# A nanobody against tropomodulin, side chain by side chain

Our target was tropomodulin from Didymodactylos carnosus, possibly just one domain of it: MVDNAFEKAIAKFANELKEHKTLTELDLVSNQISAREGEALAEALTVNNTLTQLHLGNNEIFDRGCEALAEALKVNNTLTKLYLAENRITETRGEALAEALKVNTTRTQPDICKTY

We began with this nanobody, a 125-residue VHH: DVQLVESGGGLVNPGGSLRLSCAASGRSFSLFIMGWFRQAPGKEREFVVAIFKDGTTNDAVSLEGRFTISRDNAKNTVYLQINSLRPEDTAVYYCASLFSLLEDLARNPEDYDYWGQGTLVTVSS

Backbone model:
Amino acid sequence: MVDNAFEKAIAKFANELKEHKTLTELDLVSNQISAREGEALAEALTVNNTLTQLHLGNNEIFDRGCEALAEALKVNNTLTKLYLAENRITETRGEALAEALKVNTTRTQPDICKTY
Amino acid sequence: DVQLVESGGGLVNPGGSLRLSCAASGRSFSLFIMGWFRQAPGKEREFVVAIFKDGTTNDAVSLEGRFTISRDNAKNTVYLQINSLRPEDTAVYYCASLFSLLEDLARNPEDYDYWGQGTLVTVSS
Repeated sequence: MVDNAFEKAIAKFANELKEHKTLTELDLVSNQISAREGEALAEALTVNNTLTQLHLGNNEIFDRGCEALAEALKVNNTLTKLYLAENRITETRGEALAEALKVNTTRTQPDICKTY
Repeated sequence: DVQLVESGGGLVNPGGSLRLSCAASGRSFSLFIMGWFRQAPGKEREFVVAIFKDGTTNDAVSLEGRFTISRDNAKNTVYLQINSLRPEDTAVYYCASLFSLLEDLARNPEDYDYWGQGTLVTVSS
């Protein structure tokens, strides 16, 4: 039997994150987070203003999830570290994200992308 | 998808100890909140203990500290150590996973996202 309970779980989690006031670091390394699930987290970042570090290394974000995260960072000004190593993001998209982060000097992001 | 598989159940003597295992596979968010529940014949499923990402735990006070949860992230496995077993501990024990930032949800079985199929513990009378 296949159900999409994980997509529901991550959507619920992302909604909780929007309103969470005390969490500053979130580690989701190696959790097989998909591009769609990354989009849900990105949406949470457009609202959440307390998270400063997000670790998404070794997941399956792909370029689509990377783009959603980049769009969220245009409005989120509290996240200072975003780790996206090993997410199957092309060099072009990784460079775009890194450039967006450079305009915010409060971010230190050494591991934001990998190329093929 | 996340799959949870319990093991380690069996027949034990009163006063004995037993260690249950719960192996997670697929996607595992067990690193956030993992819980153990049990269901004795004729009773509702009840909370035993939960462990959070930071390693802190929350157990049912009525169980008098006889149930200890631990986790081994390298093996993607959660354990339940049951000590000083009594006939009243006879039940099917379930592992469950809750992907949530809200720790107060950990005691309510209806809030958990994934469940194992259970492992039977029988304490002889």

The site combined a helical face of the target, running from A5 to L17, with nearby loop and strand residues from H20 to Q32. The hydrophobic F6, I10 and F13 lay alongside the charged K12 and E16. The nanobody approached with CDR1 and CDR3; its numbering here is sequential, with no antibody scheme.

Keep in mind that every structure and outcome was computed, not measured, so the binding effects are only predictions. In each round, a script mutated the best design so far, which I'll call the parent sequence.

## CDR1 and CDR3 along the site

We started with S28->N and L31->A in CDR1, and engagement with the target was predicted to improve. The binder's S28 had only grazed target N31, whereas asparagine grazed S30 as well. The binder's L31 had made no steady contact, while alanine brushed target D27 and L28. Elsewhere, binder D1 moved away from the like-charged target D3, and binder R27 lost its salt bridge to target E37. Such light touches didn't tell us which mutation helped. Both were carried forward.

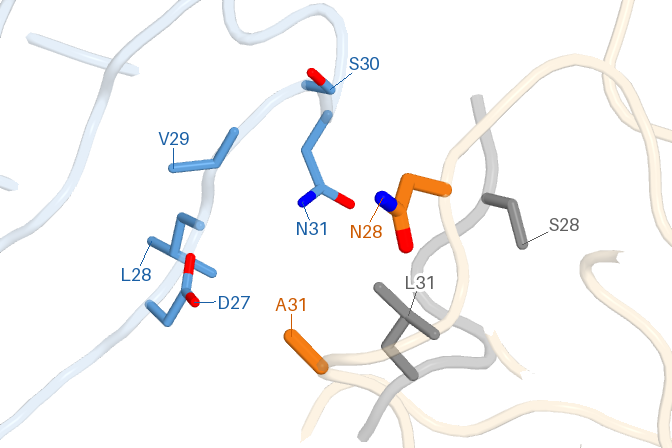
S28->N and L31->A near target D27, L28, S30 and N31, with old side chains in gray, new ones in orange and target residues in blue. Each close-up shows one of several predicted models, with close polar atoms joined by dashes; only those that persist from model to model count as bonds in the text.

Next came L101->W and L102->G in CDR3, which the modelling placed far below the parent sequence. The binder's L101 had nestled among target F13, E16, L17, H20 and L23, its backbone hydrogen-bonded to E16, and L102 had rested on E16. The variant had no dependable bound structure. Tryptophan may have been too bulky, or glycine may have loosened the loop. We kept the parent.

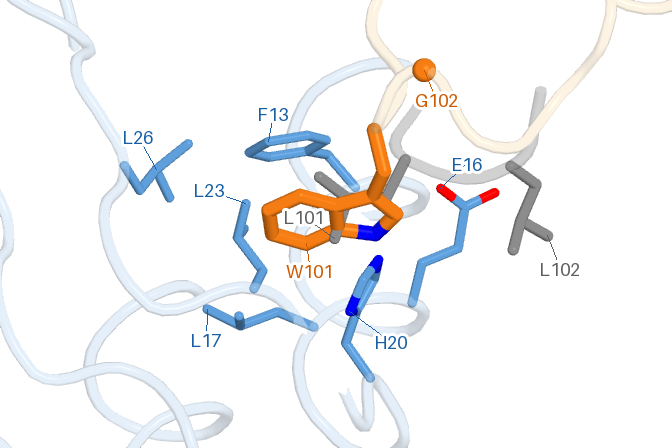
L101->W and L102->G with target F13, E16, L17, H20 and L23.

For F32->I in CDR1 with L105->G in CDR3, the predicted fit was far worse than the parent's. The binder's F32 had packed against target F6, and L105 had just reached target E16. Again, the nanobody could not be placed with confidence. Losing an aromatic pairing was one plausible cause, a more flexible CDR3 another. Neither mutation stayed.

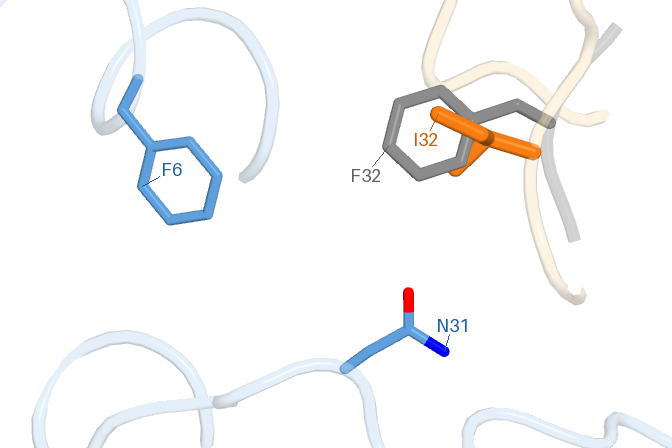
F32->I beside target F6 and N31.

With F32->W and L102->R, the binder was expected to engage the target better. Tryptophan kept the packing on target F6 and added a hydrogen bond to target N31, something a phenylalanine side chain cannot offer. Arginine lay against target E16 as leucine had, with no salt bridge seen. The binder's N28 also settled onto target S30 and gained hydrogen bonds to S30 and N31, though binder D111 and D113 let go of target K12. The closer CDR1 fit may have outweighed that loss. This pair entered the parent sequence.

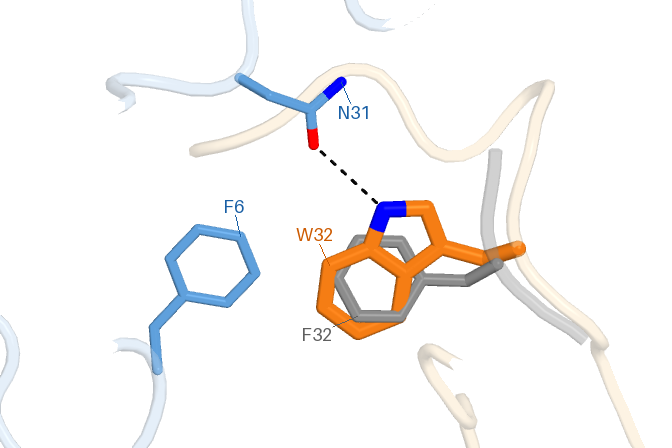
F32->W beside target F6 and N31.

## CDR3 against the helix

The calculations put S100->D with D113->S, both in CDR3, far below the parent. The binder's S100 had hydrogen-bonded to target E16. Aspartate formed a salt bridge with target K12, but also set a negative charge beside E16, so repulsion plausibly replaced a useful bond. At 113, serine gave up a faint contact with target A9. The pair was dropped.

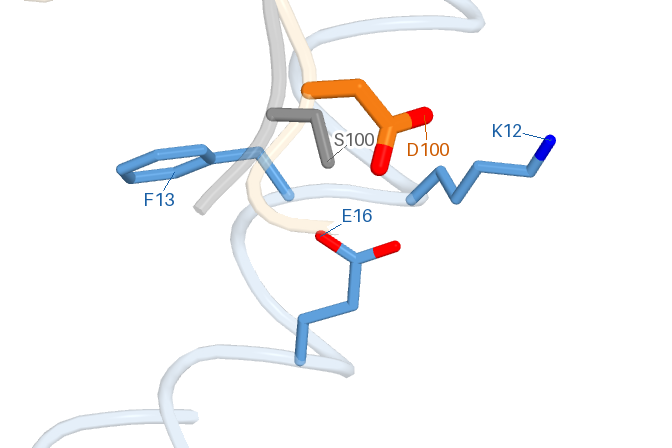
S100->D among target K12, F13 and E16.

For F99->Y with Y114->F, also in CDR3, the predicted interface was worse. The binder's F99 had covered target F6, A9, I10, F13 and L28; tyrosine held only F6 and A9. Perhaps its hydroxyl sat poorly in so greasy a patch. At 114, a hydrogen bond to target D3 gave way to packing on A5 and F6. The binder's W32 lost its bond to target N31, while D113 regained its salt bridge to target K12. The parent stood.

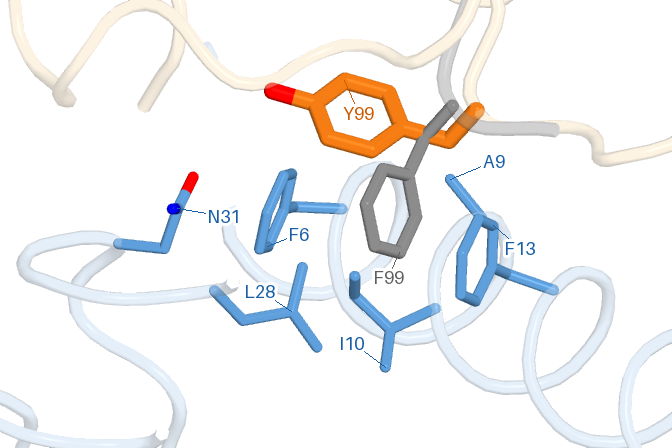
F99->Y with target F6, A9, I10, F13 and L28.

With K53->L in CDR2, plus F99->G and S100->V, engagement was predicted to suffer badly. The binder's K53 had leaned on target L23, F99 had filled the hydrophobic patch, and S100 had bonded to target E16. No reliable complex emerged. Removing both a ring and a hydroxyl seemed a likely cause, though the three mutations couldn't be separated. None was kept.

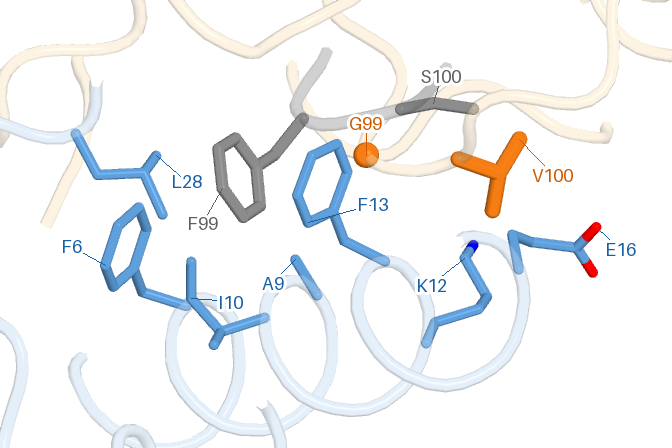
F99->G and S100->V with target F6, I10, F13 and E16.

The modelling placed R102->V with R107->P, both in CDR3, about level with the parent. Valine rested on target E16 just as arginine had, and position 107 made no steady contact either way. That suggested a positive charge at 102 was dispensable, even beside a glutamate. We stayed with the parent.

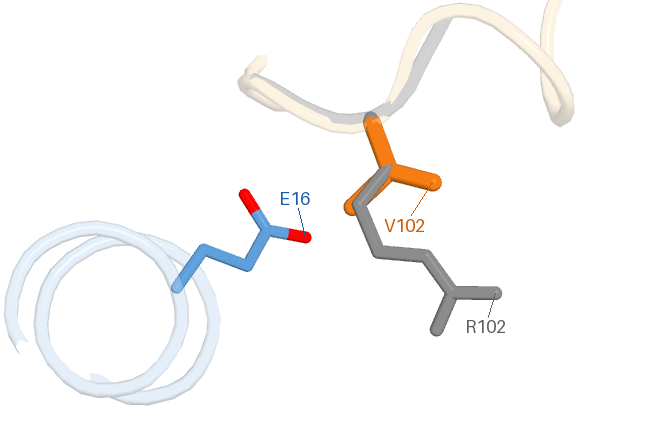
R102->V beside target E16.

For S100->N on its own, the predicted fit was far worse. The binder's serine had bonded to target E16, and with asparagine there was no trustworthy bound structure at all. An amide can donate hydrogen bonds too, so I'd infer that size and geometry mattered here as well as polarity. Serine stayed.

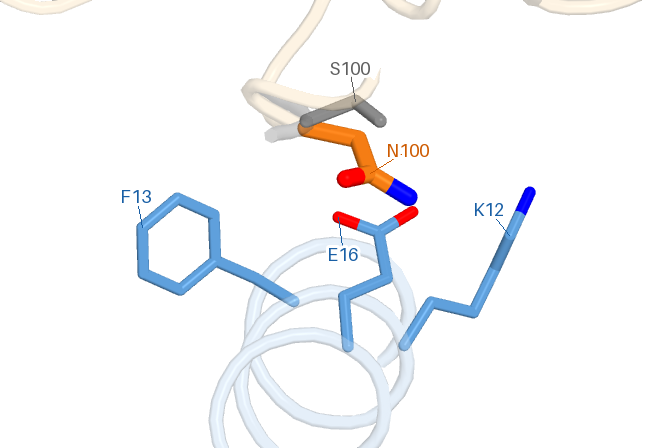
S100->N, laid onto the earlier design's pose, with target K12, F13 and E16.

## Around target F6

With R27->T in CDR1, engagement was expected to weaken. The binder's arginine had formed a salt bridge with target D3, packed on F6 and bonded to the backbone of N31. Threonine managed only a hydrogen bond to N31. The binder's G26 and N28 also lost their holds on target Q32 and S30, respectively, and new hydrophobic packing by binder V2 and W32 apparently didn't compensate. Arginine's reach may have steadied this edge, and we retained it.

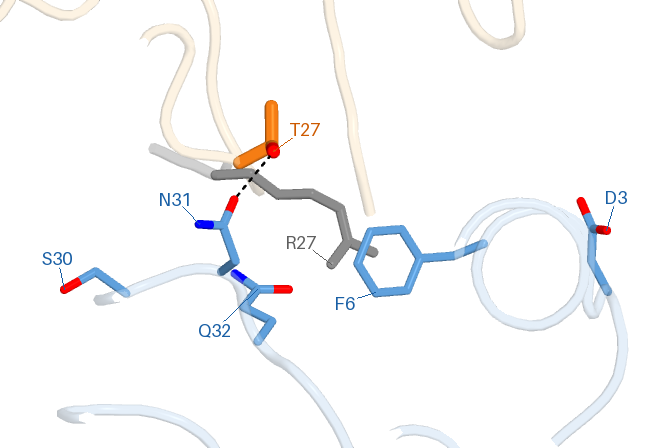
R27->T with target D3, F6, S30, N31 and Q32.

The calculations ranked F99->I with S100->Q far below the parent. Isoleucine kept target F6, A9 and I10 but lost F13 and L28. Glutamine still bonded to target E16, and now packed on F13. Over in CDR1, R27 gained contacts with target Q32 and E37, while G26 and N28 came away from target Q32 and S30. The new pair may have shifted the binder's seating, so preserving the bond to E16 wasn't enough. Both were discarded.

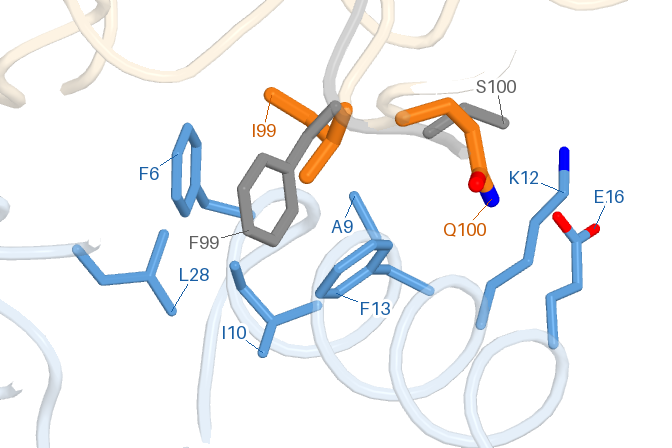
F99->I and S100->Q with target F6, I10, F13 and E16.

For F99->L alone, the predicted interface was better than the parent's. The binder's leucine packed on target A9, I10 and F13, giving up F6 and L28. Fewer contacts hardly explained a gain. Possibly leucine fitted more comfortably than a rigid ring while still reaching F13, which the tyrosine and isoleucine variants had lost. L99 joined the parent sequence.

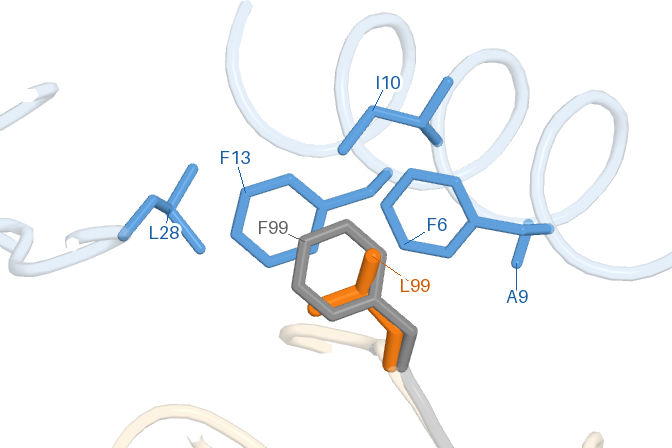
F99->L with target F6, A9, I10, F13 and L28.

## The loop flanks and the region around target E16

With F29->L in CDR1, N58->D in CDR2 and E103->P in CDR3, engagement was predicted to improve. None of these positions touched the target steadily, before or after. Yet binder L99 now reached target F6, and binder Y114 packed on target A5 and bonded to the backbone of F6. The effect was presumably indirect, perhaps through loop shape, and no single mutation could be credited. All three were carried forward.

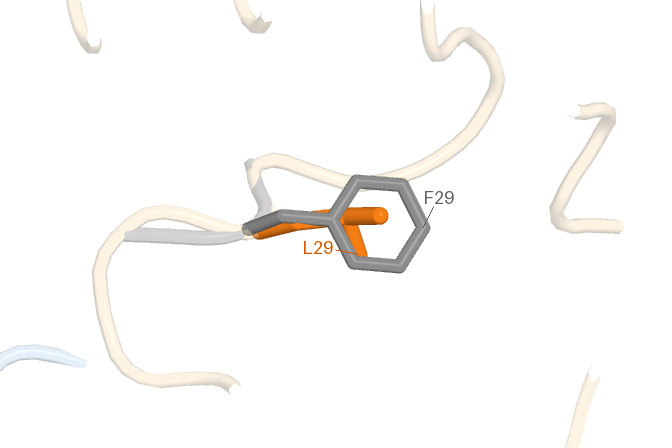
F29->L, with no target residue close enough to be drawn.

The modelling put S100->G with L105->V below the parent. Glycine traded the hydrogen bond to target E16 for faint contact with F13 and E16, and valine lost leucine's light touch on E16. The binder's D113 recovered its salt bridge to target K12, but the missing hydroxyl may have counted for more. The parent was unchanged.

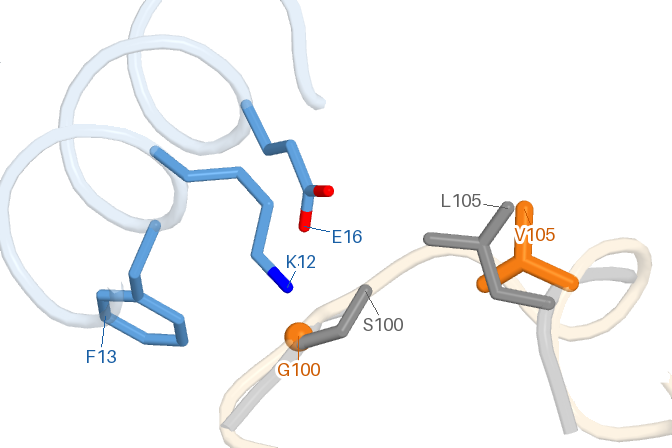
S100->G and L105->V near target K12, F13 and E16.

For L101->E, the predicted fit was far worse. The binder's glutamate still packed on target F13 and L23, with backbone hydrogen bonds to E16 and H20, but lost leucine's packing on E16, L17 and H20. Binder D111 and D113 engaged target K12, while N28 left target S30. A carboxylate in a largely hydrophobic pocket, next to another glutamate, was probably costly. Leucine remained.

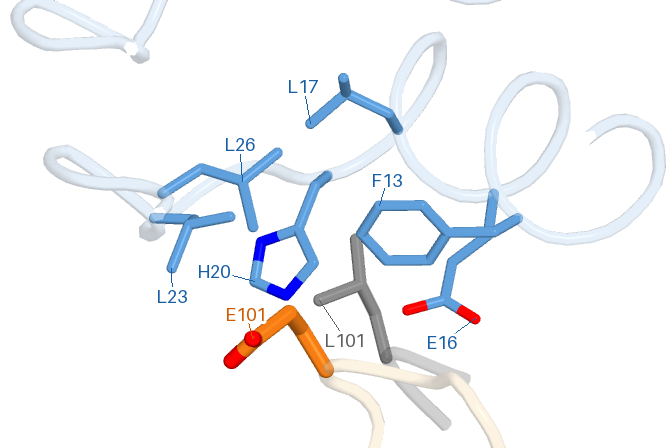
L101->E among target F13, E16, L17, H20 and L23.

## What this target wants

The best design carried S28->N, F29->L, L31->A, F32->W, N58->D, F99->L, L102->R and E103->P. It was predicted to bind far better than the starting nanobody, with a confidently modelled interface.

Here is its sequence: DVQLVESGGGLVNPGGSLRLSCAASGRNLSAWIMGWFRQAPGKEREFVVAIFKDGTTDDAVSLEGRFTISRDNAKNTVYLQINSLRPEDTAVYYCASLLSLRPDLARNPEDYDYWGQGTLVTVSS

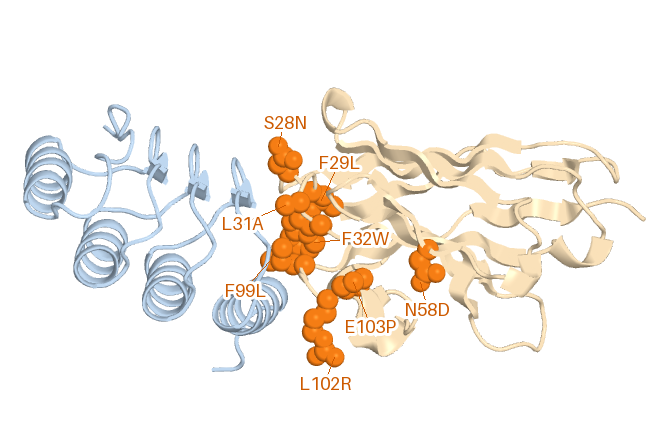
The whole final complex, with the target in pale blue, the binder in pale orange and side chains that differ from the start as orange spheres.

So what did the predictions favor? In CDR3, they favored two leucines flanking a serine: L99 on target F6, A9, I10 and F13, a small hydroxyl at 100 bonding to target E16, and L101 in the pocket by target F13, L17, H20 and L23. Position 102 accepted leucine, arginine or valine, and Y114 added contact with target A5 and F6.

In CDR1, they favored the long R27 and the aromatic W32 against target F6 and N31, with G26 and N28 hydrogen-bonding along the target's S30 to Q32 loop.

They argued against a negative charge at 101, a short threonine at 27, and replacing S100, since every variant that did so fell behind. Glycine substitutions in CDR3 also fared poorly, though always alongside other mutations. And a salt bridge to target K12 never rescued a design that had disturbed those central contacts.